The binder, a nanobody, covered a surface of a ketosteroid isomerase-like protein from Actinomycetes where a helical stretch, several strands and adjoining loops present both hydrophobic and charged side chains.

Target sequence: MTTSHDDPTQVVKALVAAFNGDDLAAIEGLYEPDSVLIPRAGMEPVSGPDRMAGFARLRELGLPMKAEVRHSYIVDGIALLVVDWSIQGTAPDGREMNLSGTGTDVFRRGADGTWRYLIDNPDGGA

Starting nanobody sequence: DVQLVESGGGLVNPGGSLRLSCAASGRTDFLDGMGWFRQAPGKEREFVVAISGDGATYDAVSLEGRFTISRDNAKNTVYLQINSLRPEDTAVYYCASTLGMTGSNRDDEQRYVYWGQGTLVTVSS

Co-folded model of the target and the binder:
């Protein structure tokens, strides 16, 4: 039982829980309205509906996500987290899959005191 | 769903060249990296080349630069140019793709979500 609002590490945990629970609406609530996601190093950032479409595509794999916060740096209302994540298991055709990366994610504390993703950079450690 | 279809395989003489194609169709809007793997008779499947979503290319060092990948984003197609063919290049060549948001490890087949059926390249001995 953790709250996702007081601490950016809790936002990462909330994302994992929402993804694994197939709750895309909860995922959207973890992001600032002006936030972006960088799908892969060197690709154009996406936002809003395109970000959510990306999560929907990943959810279709039917594999669970895990994430571990490696480092957390907070200055005023901005946080930078280094997060190791994976999505692992058996593909629909029986192949074993291991999708993983190290993200460098930026969070902003809103006027309501709630932390949300501002820059989601899942391949940031590349 | 996404489908990858390879074409261009066949019988070639040693020292020759061949160009393979892989066309992606279906829900391609979040496909990112594309790569080629090959499996020779009696051997494990091995990485050949890949191209990332930003256009960077990566090849297996042991192949001495004889294998070149390129991409036509308008057609959702990648190409594998094979030059100076040798009998040991005889294999089934597979096209594969990754999804965005999945990190980068270009030579690891477990990171490739979609796979084609393969196209056979035979080099005369």

Residues are numbered sequentially along each chain, not by an antibody scheme. All structures and outcomes were computed, and none was measured in an assay.

Initially, CDR3 made most of the contacts, with its Met101 lying against target Leu37, Pro39, Gly54, Phe55 and Leu58, while CDR1 aspartates paired with target Arg40 and Arg57. Each design was built on and compared with the current lead, at first this starting nanobody.

## Design 1: G100L

G100L in CDR3 left predicted engagement about unchanged, and it was not kept. Glycine had only grazed target Pro39, whereas leucine reached target Leu58, Trp85 and Leu99. The pose shifted and CDR1 lost packing, which may have offset the gain.

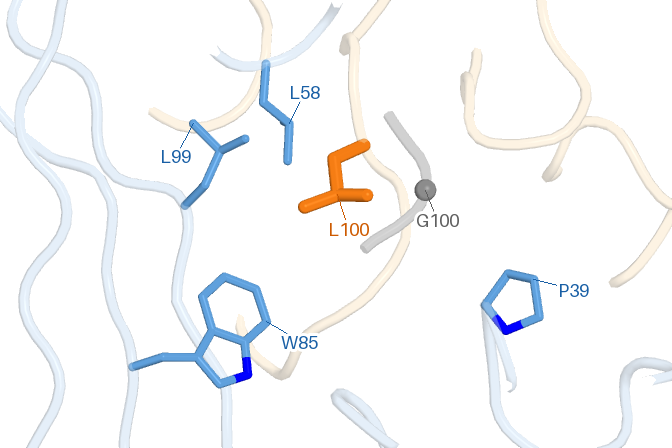
G100L beside target Pro39, Leu58, Trp85 and Leu99, with the old residue gray, the new one orange and the target blue. Only one of the repeated predictions is pictured each time, with dashes for its possible hydrogen bonds; some don't hold up in repeat predictions, and the text doesn't count them.

## Design 2: F30I+T102V+S104R

Against the current lead, F30I+T102V+S104R was strongly negative for computed binding. CDR1 Phe30 had rested on target Gly54, while in CDR3 Thr102 had met target Leu99 and Ser104 had hydrogen-bonded to target Asp123. No reliable pose emerged, and no single substitution could be blamed.

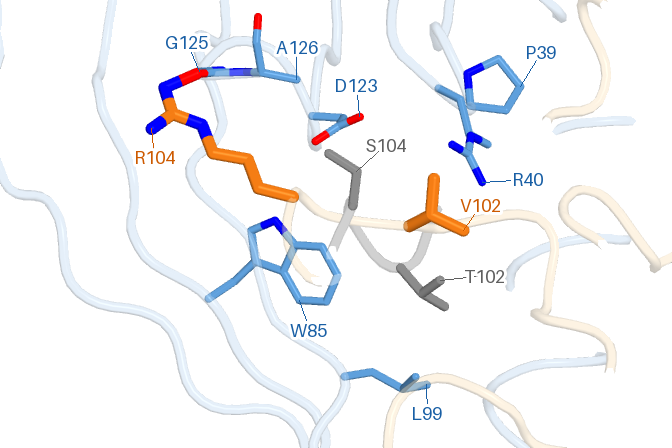
T102V and S104R near target Arg40, Trp85, Leu99 and Asp123.

## Design 3: D32L+S104I+Q110E

D32L+S104I+Q110E rendered the binder much less potent in the prediction. Leucine could not preserve the salt bridge from CDR1 Asp32 to target Arg40, nor isoleucine the hydrogen bond to target Asp123. Glutamate added a charge where CDR3 Gln110 had lain along target Met97 and Asn98. Lost polar pairings may have mattered, but the pose was uncertain.

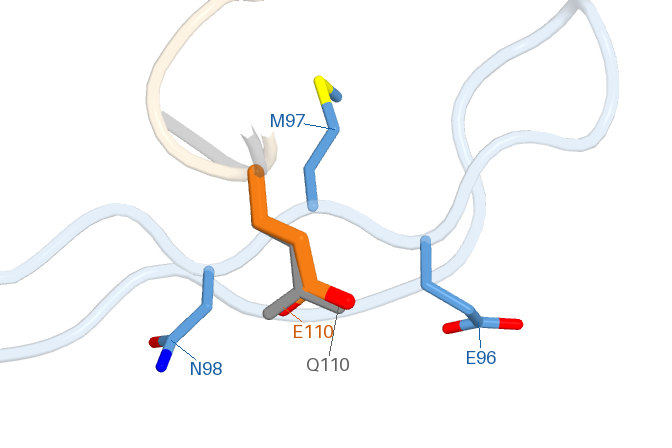
Q110E laid onto the earlier design's pose, beside target Glu96, Met97 and Asn98.

## Design 4: Y112M

The Y112M mutant looked like a step backward in modelled binding and could not be placed reliably. CDR3 Tyr112 had bonded to target Arg95 through its backbone, which methionine could also do, so the contacts did not explain the loss.

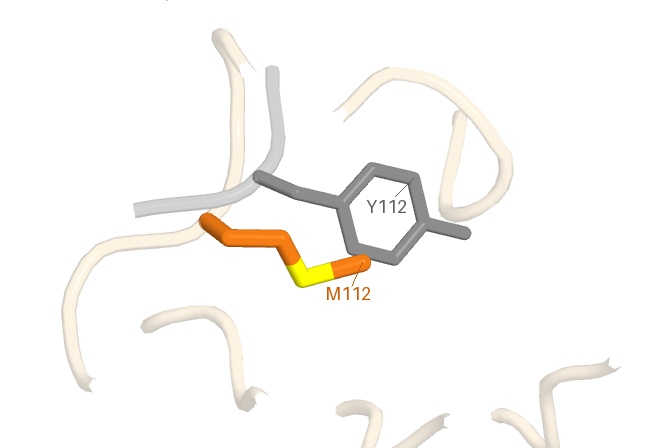
Y112M, with no target residue close enough to be drawn.

## Design 5: L99V+M101L+V113I

The predicted outcome of L99V+M101L+V113I was a large loss of engagement. In CDR3, Leu99 had skimmed the target helix, Met101 had occupied its hydrophobic patch, and Val113 had met target Met97 and Leu99. All three stayed hydrophobic, suggesting that shape mattered, though no dependable pose showed where.

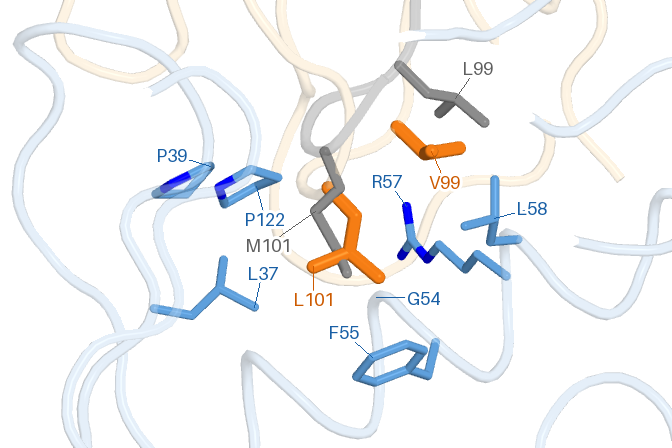
M101L and L99V near target Leu37, Pro39, Phe55, Arg57 and Leu58.

## Design 6: F30I+G103S+Y114W

Computed binding for F30I+G103S+Y114W fell far below the current lead's. The substitutions removed the ring beside target Gly54, added a side chain near target Trp85, Ser100 and Asp123, and replaced the CDR3 tyrosine that hydrogen-bonded to target Arg57. The pose was unresolved and their effects could not be separated.

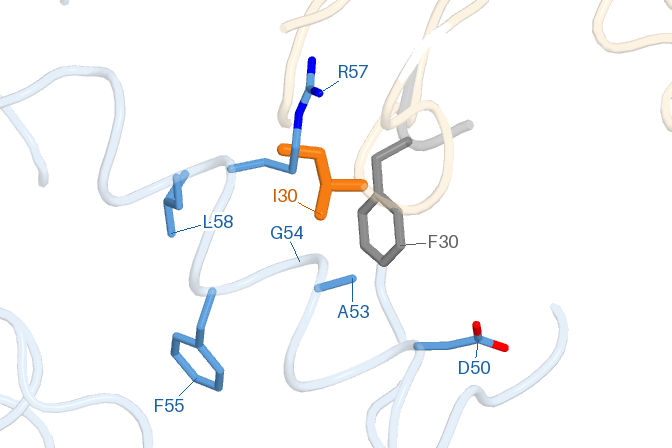
F30I near target Ala53, Gly54 and Arg57.

## Design 7: R106D

R106D made the binder more potent in the model, and this design became the current lead. CDR3 Arg106 had held a positive charge close to target Arg40, whereas aspartate formed a salt bridge with it. Turning repulsion into attraction probably accounted for the gain.

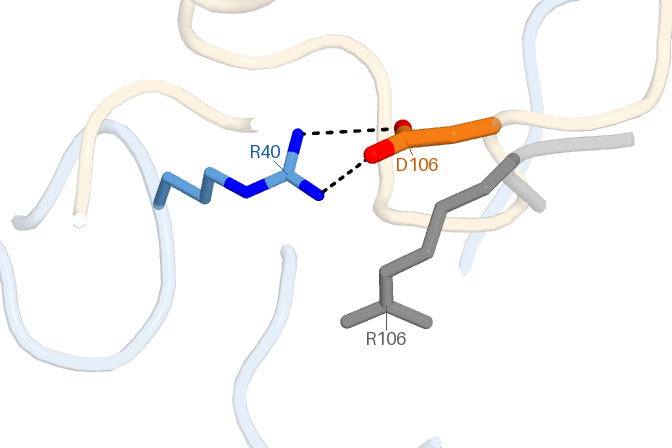
R106D beside target Arg40.

## Design 8: G100S+N105G+D106R

The G100S+N105G+D106R mutant looked like a large setback for predicted binding, with no trustworthy pose. Binder Gly100 had scarcely met target Pro39, and binder Asn105 had lacked a steady partner. Restoring arginine sacrificed the salt bridge to target Arg40, probably explaining at least part of the loss.

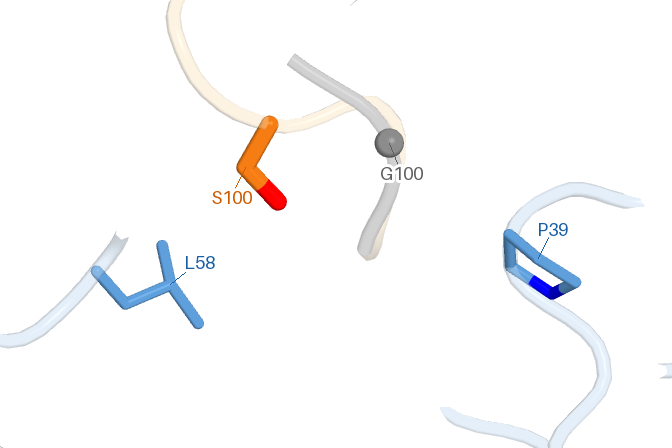
G100S near target Pro39 and Leu58.

## Design 9: G100L

With Asp106 present, G100L brought a large loss of predicted engagement. Leucine again reached target Leu58, Trp85 and Leu99, and the pose again shifted. Binder Asp54 gained a salt bridge to target Arg40, while binder Arg27 left target Arg57. These contacts did not clearly explain why a previously neutral substitution now cost so much.

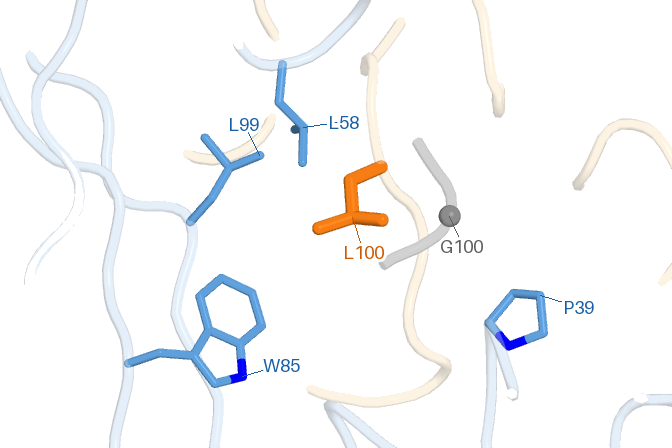
G100L among target Pro39, Leu58, Trp85 and Leu99.

## Design 10: D32W

Relative to the current lead, D32W was negative for computed binding. Binder Asp32 had lain against target Arg40 and formed a salt bridge with it, whereas tryptophan merely brushed target Pro39. Bulk apparently could not replace the charge pair.

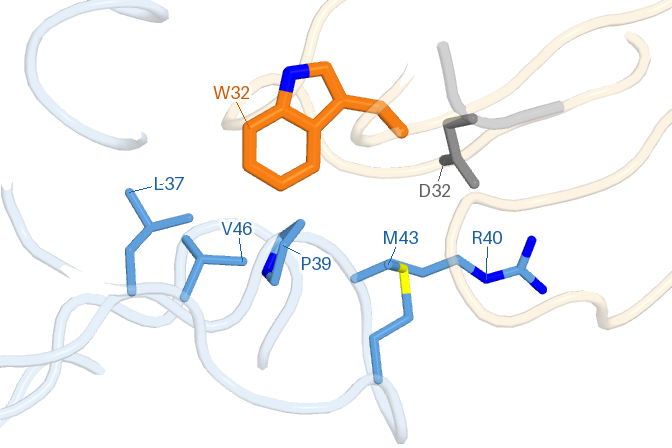
D32W near target Pro39, Arg40 and Met43.

## Design 11: F30W

F30W raised the binder's predicted potency and was carried forward. Phenylalanine had rested on target Gly54, but tryptophan spread across target Pro39, Val46, Ala53, Gly54 and Arg57. The larger ring's coverage probably outweighed the loss of a backbone hydrogen bond from binder Arg27 to target Arg57.

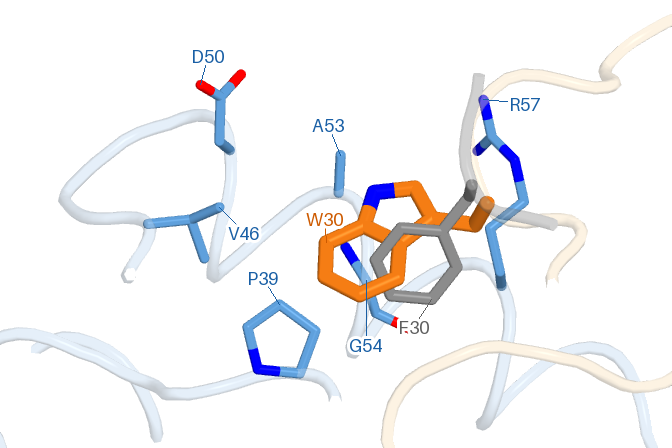
F30W among target Pro39, Val46, Ala53, Gly54 and Arg57.

## Design 12: G100L+T102V+G103R

The G100L+T102V+G103R mutant looked like an improvement in modelled binding and became the current lead. This time binder Leu100 lay against target Pro39 and Met43. Valine, more hydrophobic than threonine, kept the contact with target Leu99 and added target Trp85. Where glycine had only skimmed target Asp123, binder Arg103 leaned on that residue and target Gly101, and hydrogen-bonded to target Thr102 and, backbone to backbone, target Ser100. Some packing was lost elsewhere, and no substitution could be credited alone.

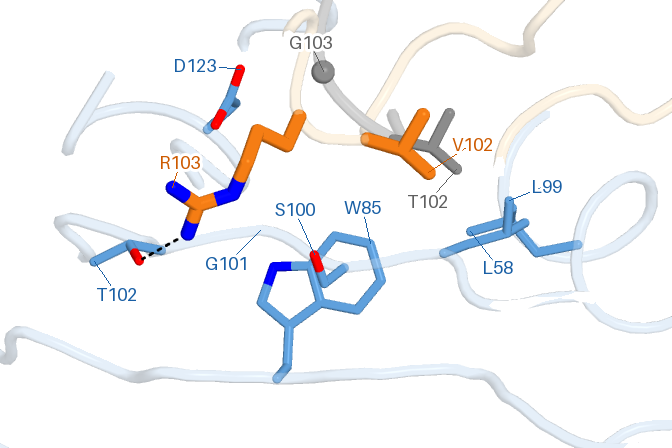
T102V and G103R near target Trp85, Leu99, Ser100, Thr102 and Asp123.

## Design 13: D32G

The outcome of D32G for predicted engagement was a loss. Glycine made no steady contact, so the salt bridge to target Arg40 disappeared, and CDR3 packing was rearranged. Together with D32W, this suggested that the position needed its charge.

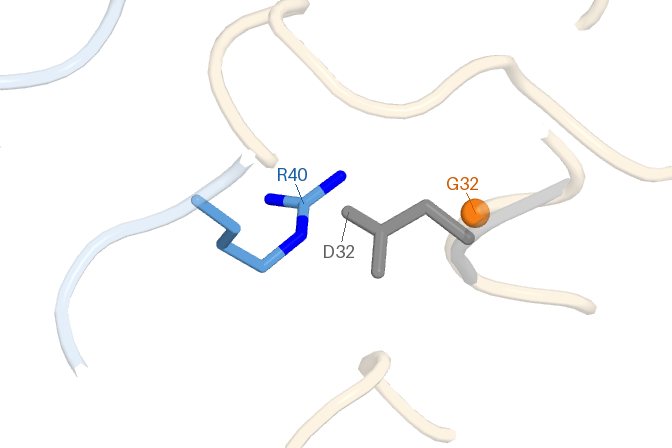
D32G beside target Arg40.

## Design 14: L100F

Compared with the current lead, L100F was strongly negative for computed binding. Phenylalanine kept target Pro39 but exchanged target Met43 for Gly54. The pose shifted and binder Arg103 lost its backbone bond to target Ser100, suggesting that the ring fitted poorly.

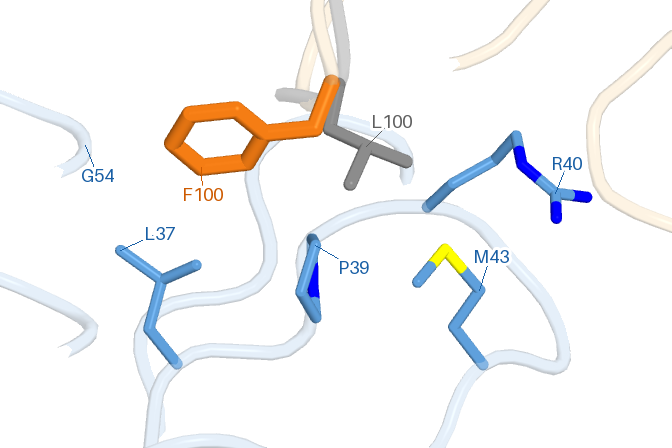
L100F near target Pro39, Met43 and Gly54.

## Design 15: R103K

R103K rendered the binder far less potent in the prediction. The nanobody adopted a different pose, in which lysine only grazed target Asp50 and Ala53 instead of engaging the target strand around Ser100. Positive charge alone seemed insufficient, perhaps because lysine lacks arginine's broad hydrogen-bonding group.

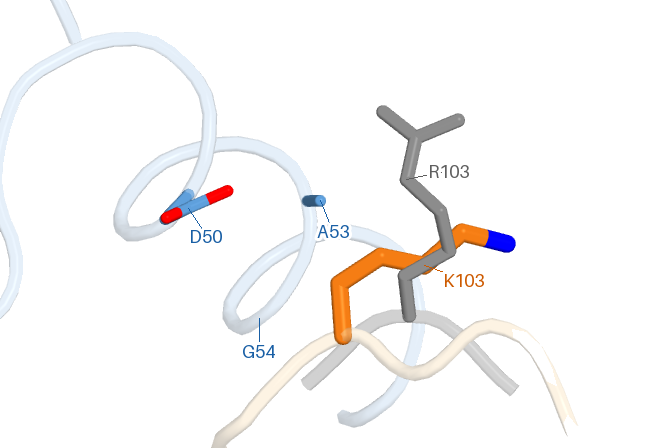
R103K near target Asp50, Ala53 and Gly54, with the old binder laid onto the new pose.

## Design 16: V113F

The V113F mutant looked like a large step backward in modelled binding. Valine had nestled against target Met97 and Leu99, its backbone bonded to target Arg95. Phenylalanine instead met target Met43 in a shifted pose, and binder Arg103 lost its hydrogen bonds. The ring was probably too large for the original site.

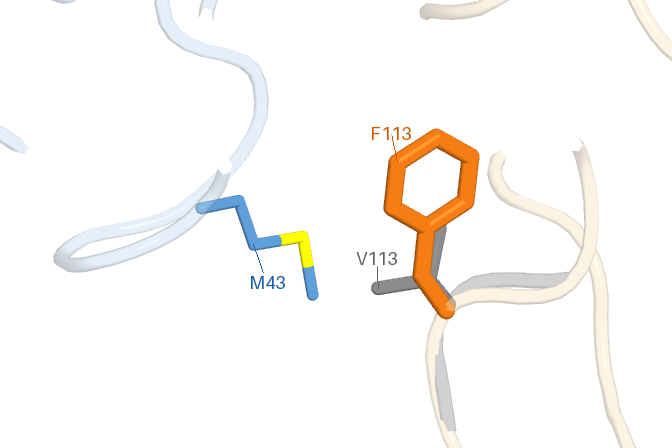
V113F beside target Met43, with the old binder laid onto the new pose.

## Design 17: W30Y

W30Y reduced predicted engagement. Tyrosine retained target Ala53, Gly54 and Arg57 but lost tryptophan's reach to target Pro39 and Asp50. Like the original phenylalanine, it seemed too small to span the patch.

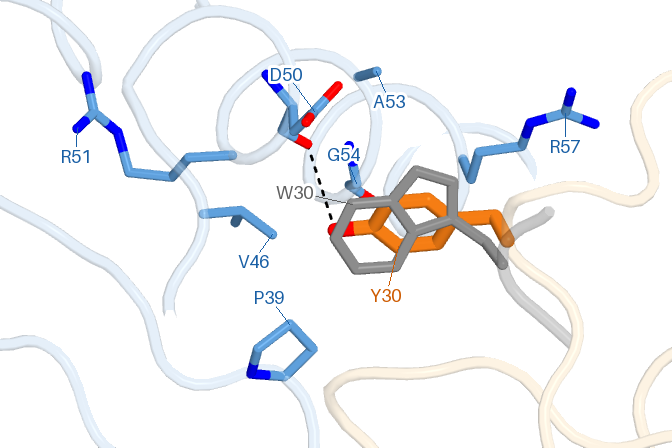
W30Y near target Pro39, Asp50, Ala53, Gly54 and Arg57.

## Design 18: S104P+R111N

Against the current lead, S104P+R111N was positive for computed binding, and both CDR3 substitutions were kept. Before and after, binder position 104 only brushed target Asp123, and position 111 only brushed target Asn98 and Leu99. The contacts did not explain the gain; proline may have stiffened the loop, but neither substitution was tested alone.

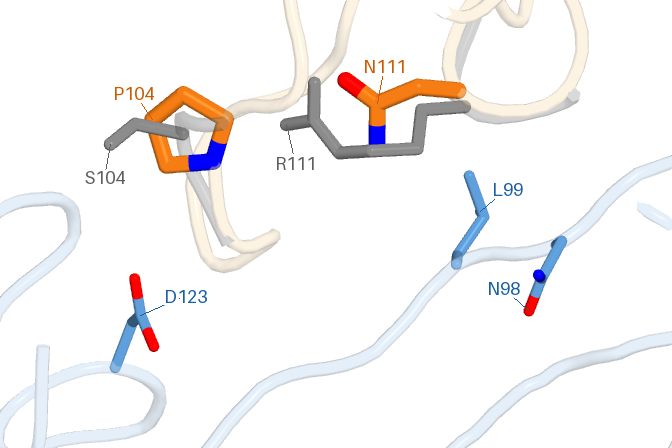
S104P and R111N near target Asn98, Leu99 and Asp123.

## What the predictions favored

Design 18 was the best overall, with predicted binding far better than the start and a confidently modelled interface. It carried F30W+G100L+T102V+G103R+S104P+R106D+R111N.

Final nanobody sequence: DVQLVESGGGLVNPGGSLRLSCAASGRTDWLDGMGWFRQAPGKEREFVVAISGDGATYDAVSLEGRFTISRDNAKNTVYLQINSLRPEDTAVYYCASTLLMVRPNDDDEQNYVYWGQGTLVTVSS

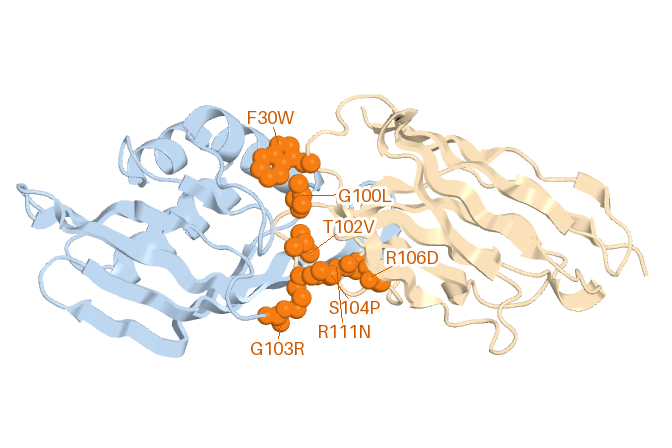
The whole final complex, with the target pale blue, the binder pale orange and side chains that differ from the start as orange spheres.

Over the target helix and the loop around target Pro39, the predictions favored closely fitted hydrophobic groups: tryptophan at binder position 30, leucine at 100 and the retained methionine at 101. Leu100 was part of a gain only alongside Val102 and Arg103. Near target Arg40, they favored aspartate at binder positions 32 and 106.

Along the target strands, the favored design placed compact valines at 102 and 113 against target Leu99, and arginine at 103, which ultimately also formed a salt bridge with target Asp123. Backbone hydrogen bonds joined binder Gln110 to target Asn98, and binder Tyr112 and Val113 to target Arg95.

The predictions argued against placing positive charge beside target Arg40, removing binder Asp32, or using a smaller ring at 30, phenylalanine at 100 or 113, lysine at 103 or methionine at 112.